Side-chain recognition between a minibinder and a DUF4325 protein

The target was a DUF4325 domain-containing protein from Fodinibius.

Target sequence: MSIFDKHINLRKEFDVSALNNRATAKKLVKRITSSWVNTVVLDFSDIEFASRSFLDELNSHLPHIDKEVKKTNMNASVKEMDELVQQPKDQFDSTFTKTESELLTF

Starting binder sequence: DEEVVDKLLKFIEKYRKEKGAKSVIIYGEVDPLNEKYDEYIFYGKFDNGSSALFFFIVDKDTKKVVRYKVIDFPPEDQ

Structure prediction before any mutation:
């Protein structure tokens, strides 16, 4: 990591273990755009979960930011969520198991 | 929706018992999929080091789960 890169540790920035909502994503975007450097590193260390709403909001802004934004240290679940939110929703249906009434009778 | 969430948490609790874990920490959200369905997403971190993502497609009107998916993540070597 270059000393000219801005490093944003999300756990420290927001004091959370789960990135749950659009408002947090909007705050993060403002933090990224207010940086004077060309590269911003988003550090997902110790983030257990990132919601679809957070990632959708963040990712919708990234193409419009005049900086290189890197996501690092995502755990497997966060990485999976980030990949899923970038796909059309209707493609998820082919991988789902169809539920019968027995699932509803725990 | 509290009724739906309660049913889904019971599913995850059954899954925890089948995995042999003593506890699970659960994160979650609901997101509209379209006019008819909501998508409920849960992440469960089990005390044995394994974890899973749970996806449930729920009919907004009947509150029934019509589809689901589970993605397991085994413990990583530390």

All structures and outcomes here are computed predictions, unconfirmed by experiment.

1. Given the mutation E39Q, the binder was predicted to bind about as readily as the starting design, which remained the baseline. E39, on the binder's second strand, had formed a salt bridge with target R52, whereas the neutral glutamine only grazed target R52 and F96. That charge pair therefore seemed dispensable.

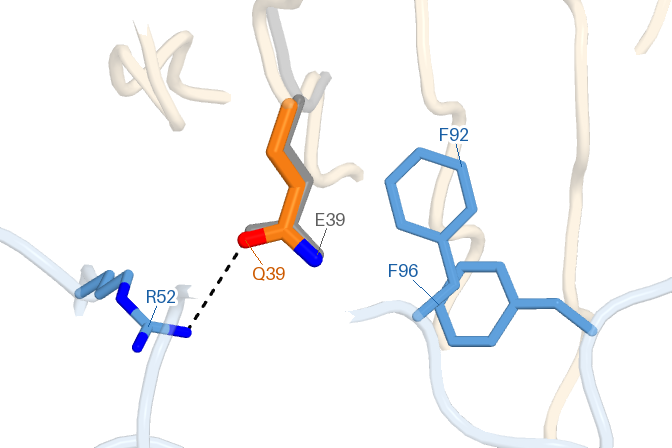
E39Q beside target R52, F92 and F96, with the old side chain in gray, the new one in orange and target residues in blue. Dashes in these pictures mark polar contacts in a single prediction; the text follows the consensus of the predictions, so the two can differ.

2. R67N appeared detrimental to predicted binding and was dropped. On the fourth strand, arginine and asparagine both rested against target F96 and T97. The mutation shortened the side chain and removed a positive charge, but the contacts did not explain the decline.

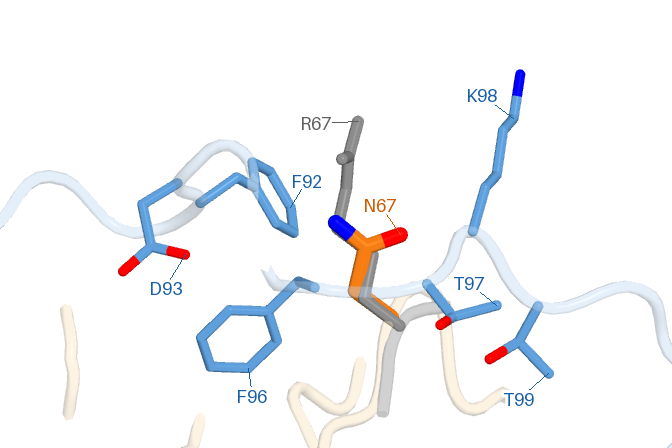
R67N near target F92, D93, F96 and T97.

3. Following F11M and F73W, the binder was expected to bind about as tightly as the baseline, and neither mutation was kept. In the helix, M11 met target L104 where F11 had met target L103 and F106. On the fourth strand, W73 covered target A76 and S77 just as F73 had, so the larger ring found no new partner.

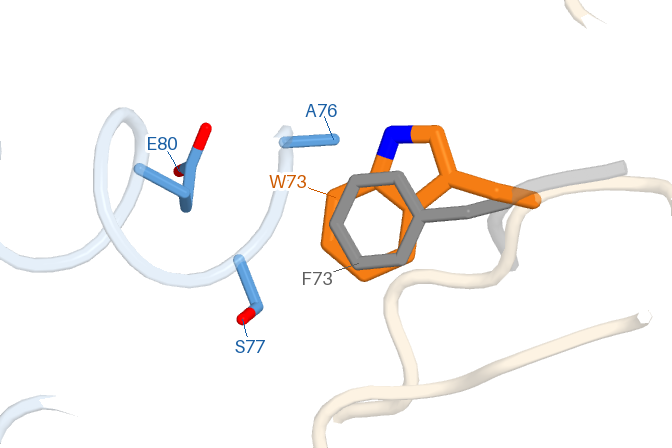
F73W with target A76, S77 and E80.

4. By the model's reckoning, the L33W variant was a stronger binder, and it became the baseline. L33, on the first strand, had lain against target K89. Tryptophan preserved that contact and reached target Q91, both touching it and forming a hydrogen bond. The broad ring and its ability to donate a hydrogen bond probably outweighed the losses elsewhere, which included a salt bridge from binder D31 to target K89.

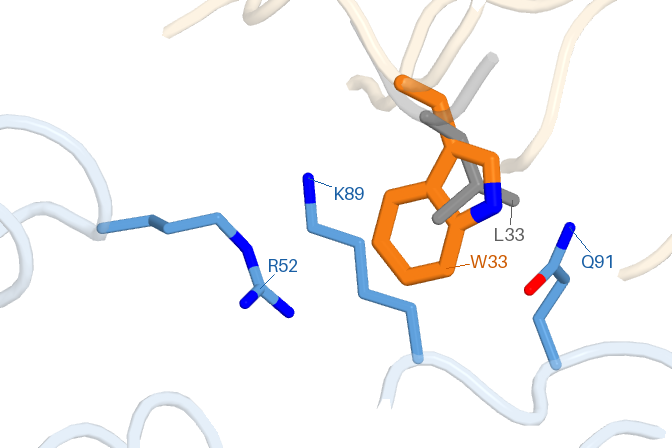
L33W with target R52, K89 and Q91.

5. For the variant combining F11Y and K45D, the computed verdict was an impaired binder, and the baseline stood. In the helix, Y11 retained target L104 but lost target F106. On the second strand, aspartate replaced the salt bridge between K45 and target E48 with two neighboring negative charges. Repulsion was a plausible cause, although the two mutations were not tested separately.

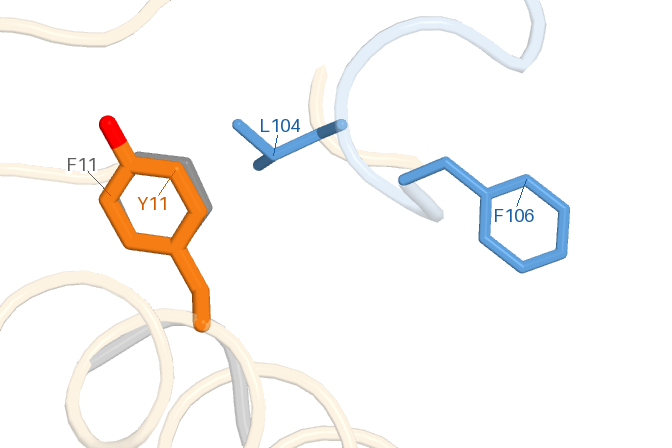
F11Y beside target L104 and F106.

6. With Y43L and I57Y, the prediction was that the binder might well bind more avidly, and both mutations entered the baseline. On the second strand, Y43 had touched target E48, F49 and S77, while the smaller, wholly nonpolar leucine touched only F49. On the third strand, Y57 met target F92 and F96, as isoleucine had. A better fit at position 43 or aromatic packing at position 57 could have been responsible, but neither could be credited alone.

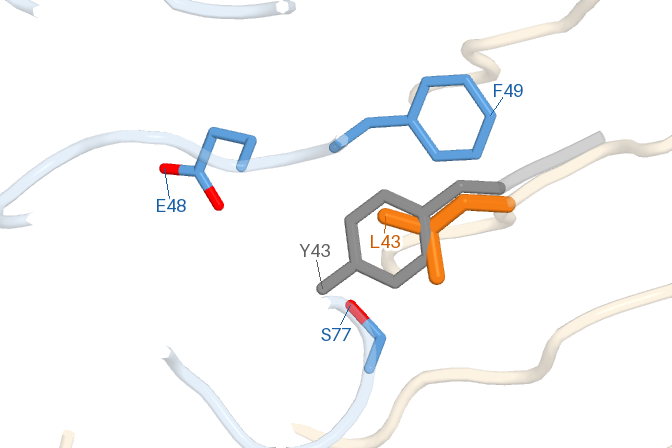
Y43L with target E48, F49 and S77.

7. Carrying K10N and D31E, the binder was modelled as binding much as before, and the pair was left behind. Helix position 10 lost its contact with target F106. On the first strand, D31 had only skimmed target R52 and S53, whereas the longer glutamate formed a salt bridge with target R22. Either the loss and the gain cancelled, or neither mattered much.

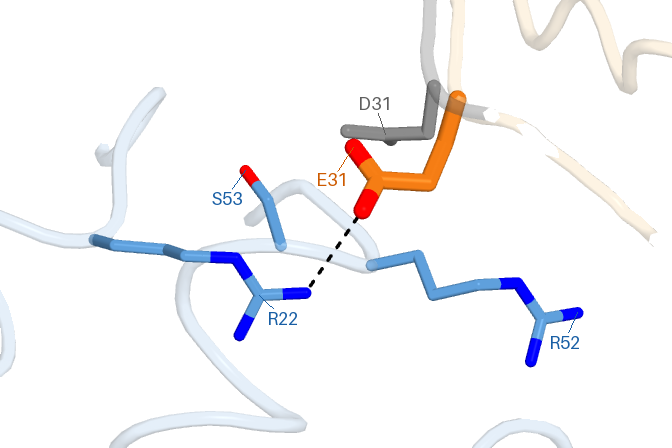
D31E near target R22, R52 and S53.

8. K10D appeared inconsequential for predicted binding and was not adopted. Like the asparagine before it, aspartate made no lasting contact with the target, giving up the lysine's hold on target F106. Since even a charge reversal was tolerated, this helix position probably contributed little.

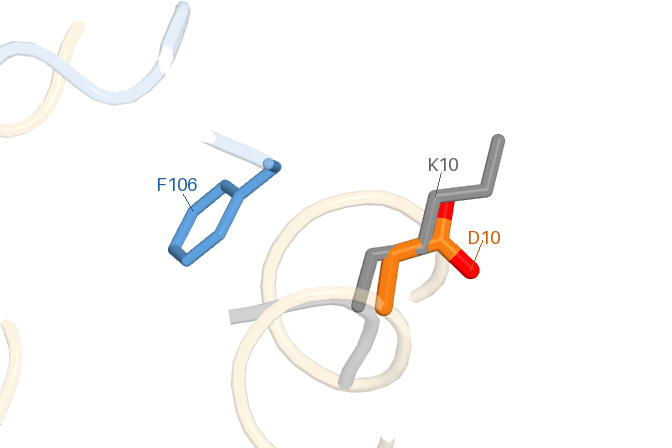
K10D beside target F106.

9. After D31S and V65R, computed binding was about as tight as that of the baseline, which was retained. S31 remained at the fringe of target R52 and S53. In the loop before the fourth strand, V65 had touched target T99 and L103, while arginine lay against target L104 and F106. The binder also shifted on the target, suggesting that the long side chain was accommodated by rearrangement.

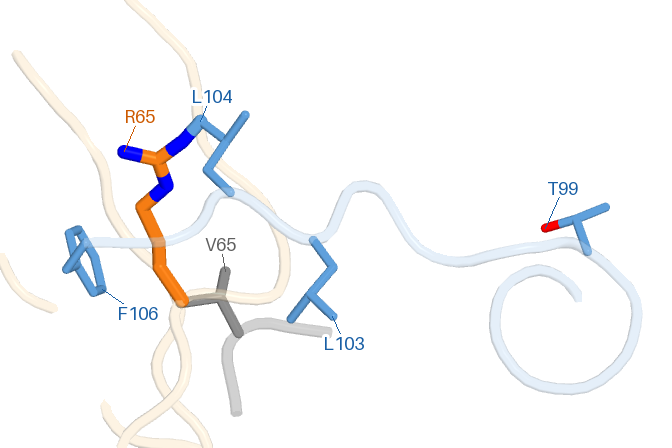
V65R with target T99, L103, L104 and F106.

10. The model judged the V65T variant about as good a binder as the baseline, so valine stayed. In place of valine's packing against target T99 and L103, threonine touched target L104 and made a backbone hydrogen bond with target T99. This loop position had now accepted nonpolar, charged and small polar residues, which implied a loose requirement.

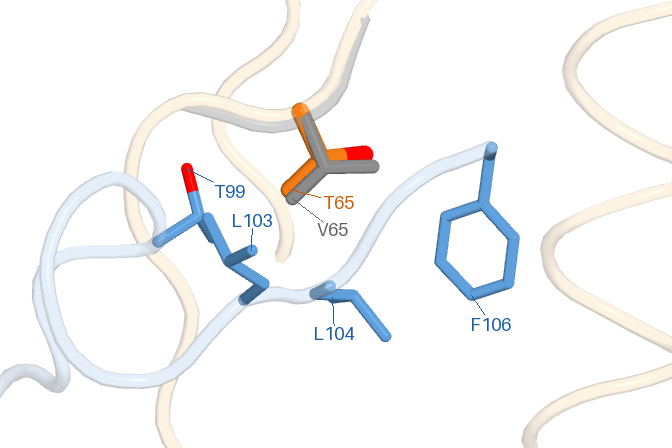
V65T near target T99, L103, L104 and F106.

11. The variant with K45M and I71F was predicted to be an impaired binder and was discarded. Methionine still lay against target E48 but could not form the lysine's salt bridge. On the fourth strand, F71 kept the isoleucine's contact with target E80 and added target L84. Both variants lacking K45 had fared worse, hinting that its charge mattered, though each carried a second mutation that might have done the harm.

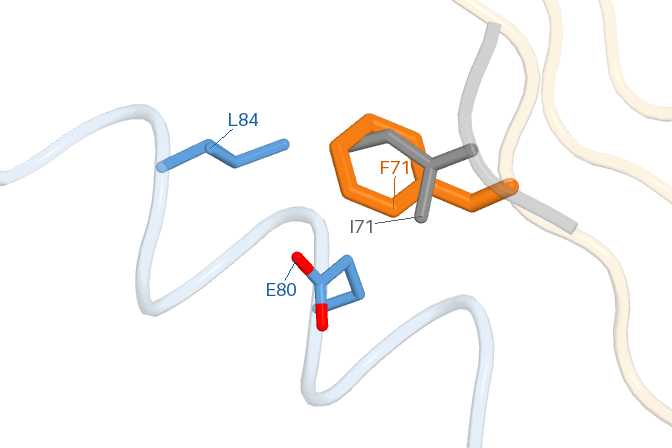
I71F beside target E80 and L84.

12. With K69V, the binder seemed likely, as modelled, to bind just as before, and the baseline was unchanged. K69, on the fourth strand, had leaned on target F96, while the shorter valine found no regular partner. Binder Y57 also parted from target F96. Neither contact seemed essential, although gains elsewhere may have compensated.

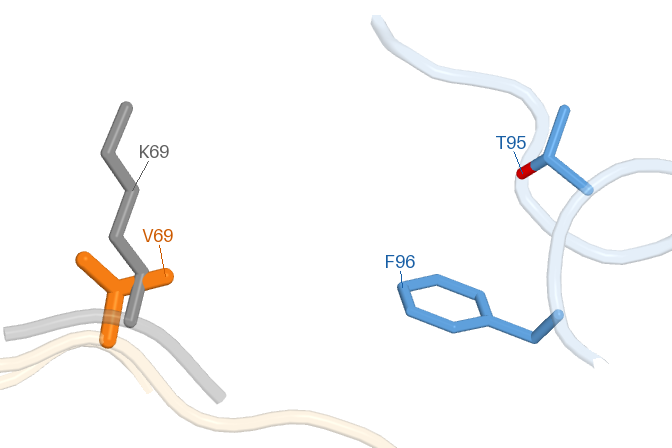
K69V with target T95 and F96.

13. Bearing E39N and F55R, the binder was predicted to bind far less readily, and both mutations were rejected. N39 lost the salt bridge to target R52. On the third strand, F55 had rested on target M81 and L84, whereas arginine left M81 and touched target L84 and F96. Because E39Q had earlier broken the same bridge without penalty, the likelier cause was a charge placed against a hydrophobic patch, though F55R was not tested alone.

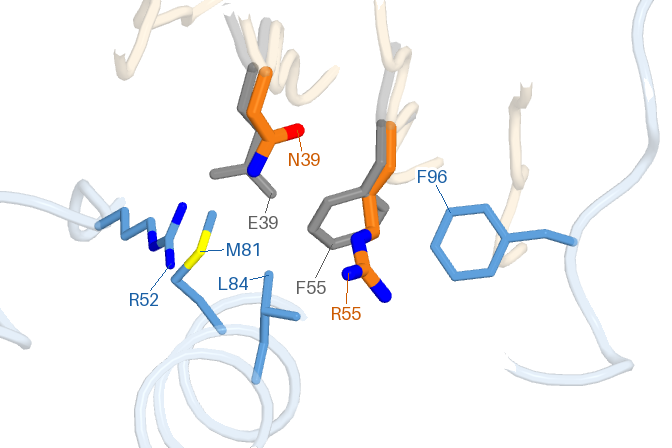
F55R and E39N with target R52, M81, L84 and F96.

14. Y68F appeared to make little difference to predicted binding and was not kept. Y68, on the fourth strand, had touched target T97 and T99 and shared a backbone-to-backbone hydrogen bond with T97. Phenylalanine gave these up for contact with target L103. Evidently the modelled interface could do without both the tyrosine hydroxyl and that backbone pairing.

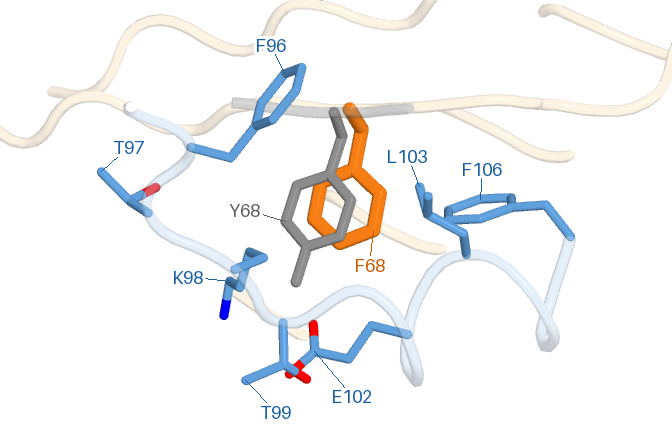
Y68F among target residues including T97, T99 and L103.

15. Following Y27I and W33L, the binder was expected to bind less tightly, so the baseline kept both first-strand aromatics. Y27 had spanned target A18, E48 and F49, but isoleucine reached only F49. L33 maintained the contact with target K89 and added target R52, yet it reversed the favorable mutation of variant 4. That reversal might have accounted for the decline, leaving the cost of Y27I uncertain.

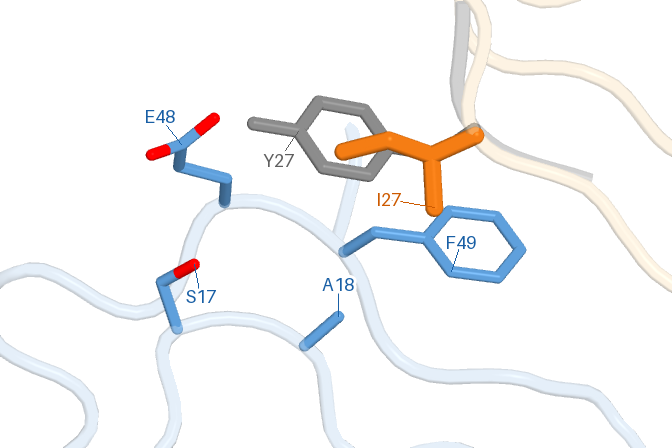
Y27I with target S17, A18, E48 and F49.

16. By the model's estimate, the L43Q variant was a weaker binder than the baseline, and leucine stayed. Glutamine preserved the contact with target F49, added target M81 and formed a hydrogen bond to the backbone of target A50. However, binder I41 lost target F49, and binder Y27 moved off target A18 and E48. A polar amide probably suited these nonpolar surroundings poorly, and its hydrogen bond did not seem to repay the disturbance.

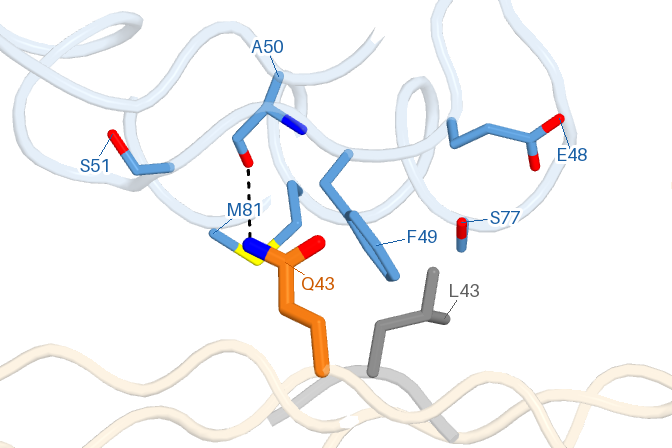
L43Q among target residues including F49, A50 and M81.

17. For G28S with Y68L, the computed verdict was an improved binder, which became the baseline. On the first strand, G28 had scarcely reached target F49, and serine only brushed target N20 and F49. L68 surrendered the tyrosine's contacts with target T97 and T99 and lightly met target L103. Elsewhere, binder K7 gained a salt bridge with target E100, and binder F11 moved from target L103 to L104. The mutated residues' own contacts did not explain the gain, which may have come from a resettling of the target's C-terminal segment against the helix.

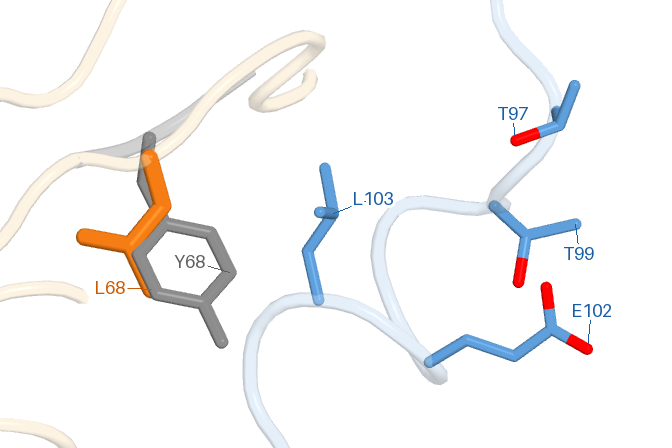
Y68L near target T97, T99, E102 and L103.

18. With L53Q and K64E, the prediction was for far less avid binding, and the pair was dropped. L53, on the third strand, had nestled against target S77, E80 and M81, whereas glutamine made only glancing contacts. In the loop, K64 had touched target E100, but glutamate merely grazed target S101, and the bridge from binder K7 to target E100 disappeared. Lost hydrophobic packing and repulsion from E100 were both plausible causes.

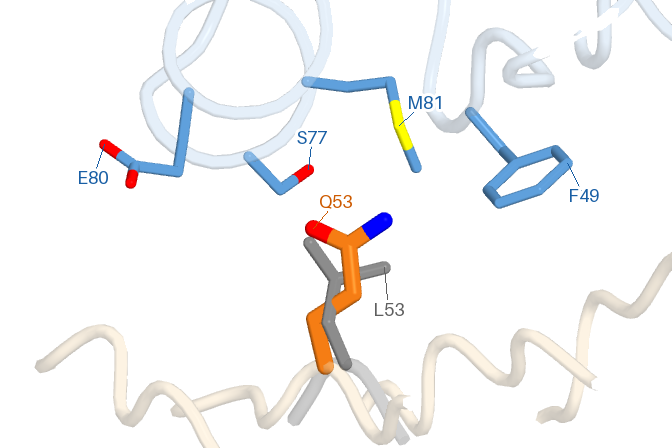
L53Q with target F49, S77, E80 and M81.

19. Given E18F, the binder was predicted to bind far less readily, and glutamate was retained. E18, in the helix, had lain against target F106, but phenylalanine held no stable contact, despite the aromatic neighbor. The bridge from binder K7 to target E100 was lost, as was a hydrogen bond from binder K14 to the backbone of target L104. This single mutation seemed to loosen the target's C-terminal segment along the helix.

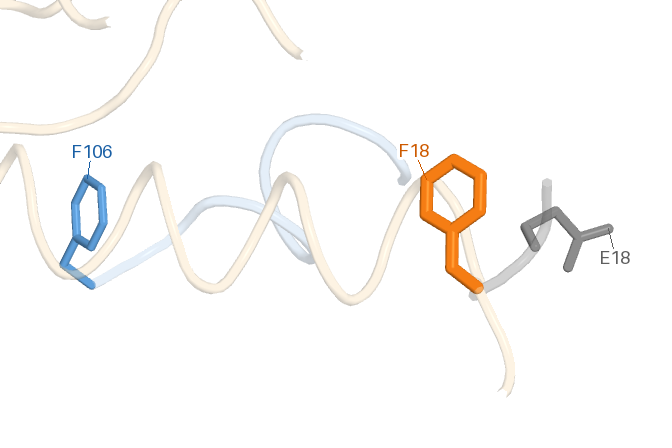
E18F beside target F106.

The best design overall was variant 17, which carried G28S, L33W, Y43L, I57Y and Y68L. Its interface was modelled with confidence, and its predicted binding was far better than that of the starting design.

Final binder sequence: DEEVVDKLLKFIEKYRKEKGAKSVIIYSEVDPWNEKYDEYIFLGKFDNGSSALFFFYVDKDTKKVVRLKVIDFPPEDQ

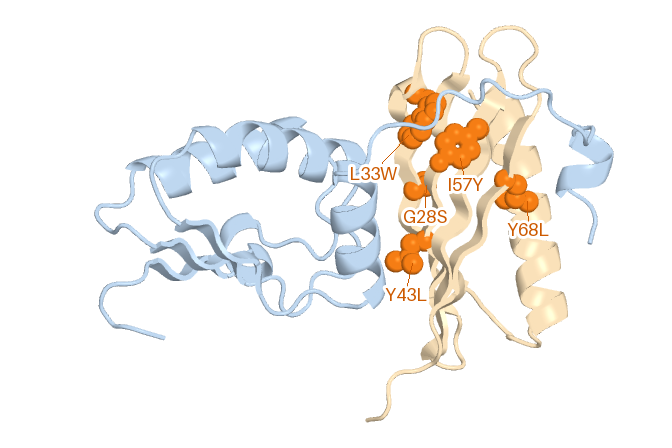
The final complex, with the target in pale blue, the binder in pale orange and side chains that differ from the start as orange spheres.

The predictions favored a nonpolar sheet face, with binder I41, L43, L53 and F55 covering target F49, M81 and L84. Around it they favored aromatics: binder W33 beside target K89, the only gain traced to a single mutation, and, less certainly, binder Y27 over target F49 and binder Y57 against target F92. A positive charge at binder position 45 appeared to suit target E48. The target's C-terminal segment, from E100 to F106, was held by binder K7, F11, K14, Y15 and E18, with help from the loop at positions 64 and 65. The bridge from K7 appeared when serine at 28 and leucine at 68 were introduced together.

Binder positions 10, 31, 65 and 69 tolerated the replacements tried, and position 39 accepted glutamine. The predictions argued against polar or charged residues at binder positions 43, 53 and 55 and against acids facing target E48 or E100, although among these only L43Q was tested alone. They also disfavored asparagine at 67 and, strongly, phenylalanine at 18. An added contact was by itself a poor guide, since predicted binding seemed to depend more on whether a side chain matched its surroundings and let its neighbors pack well.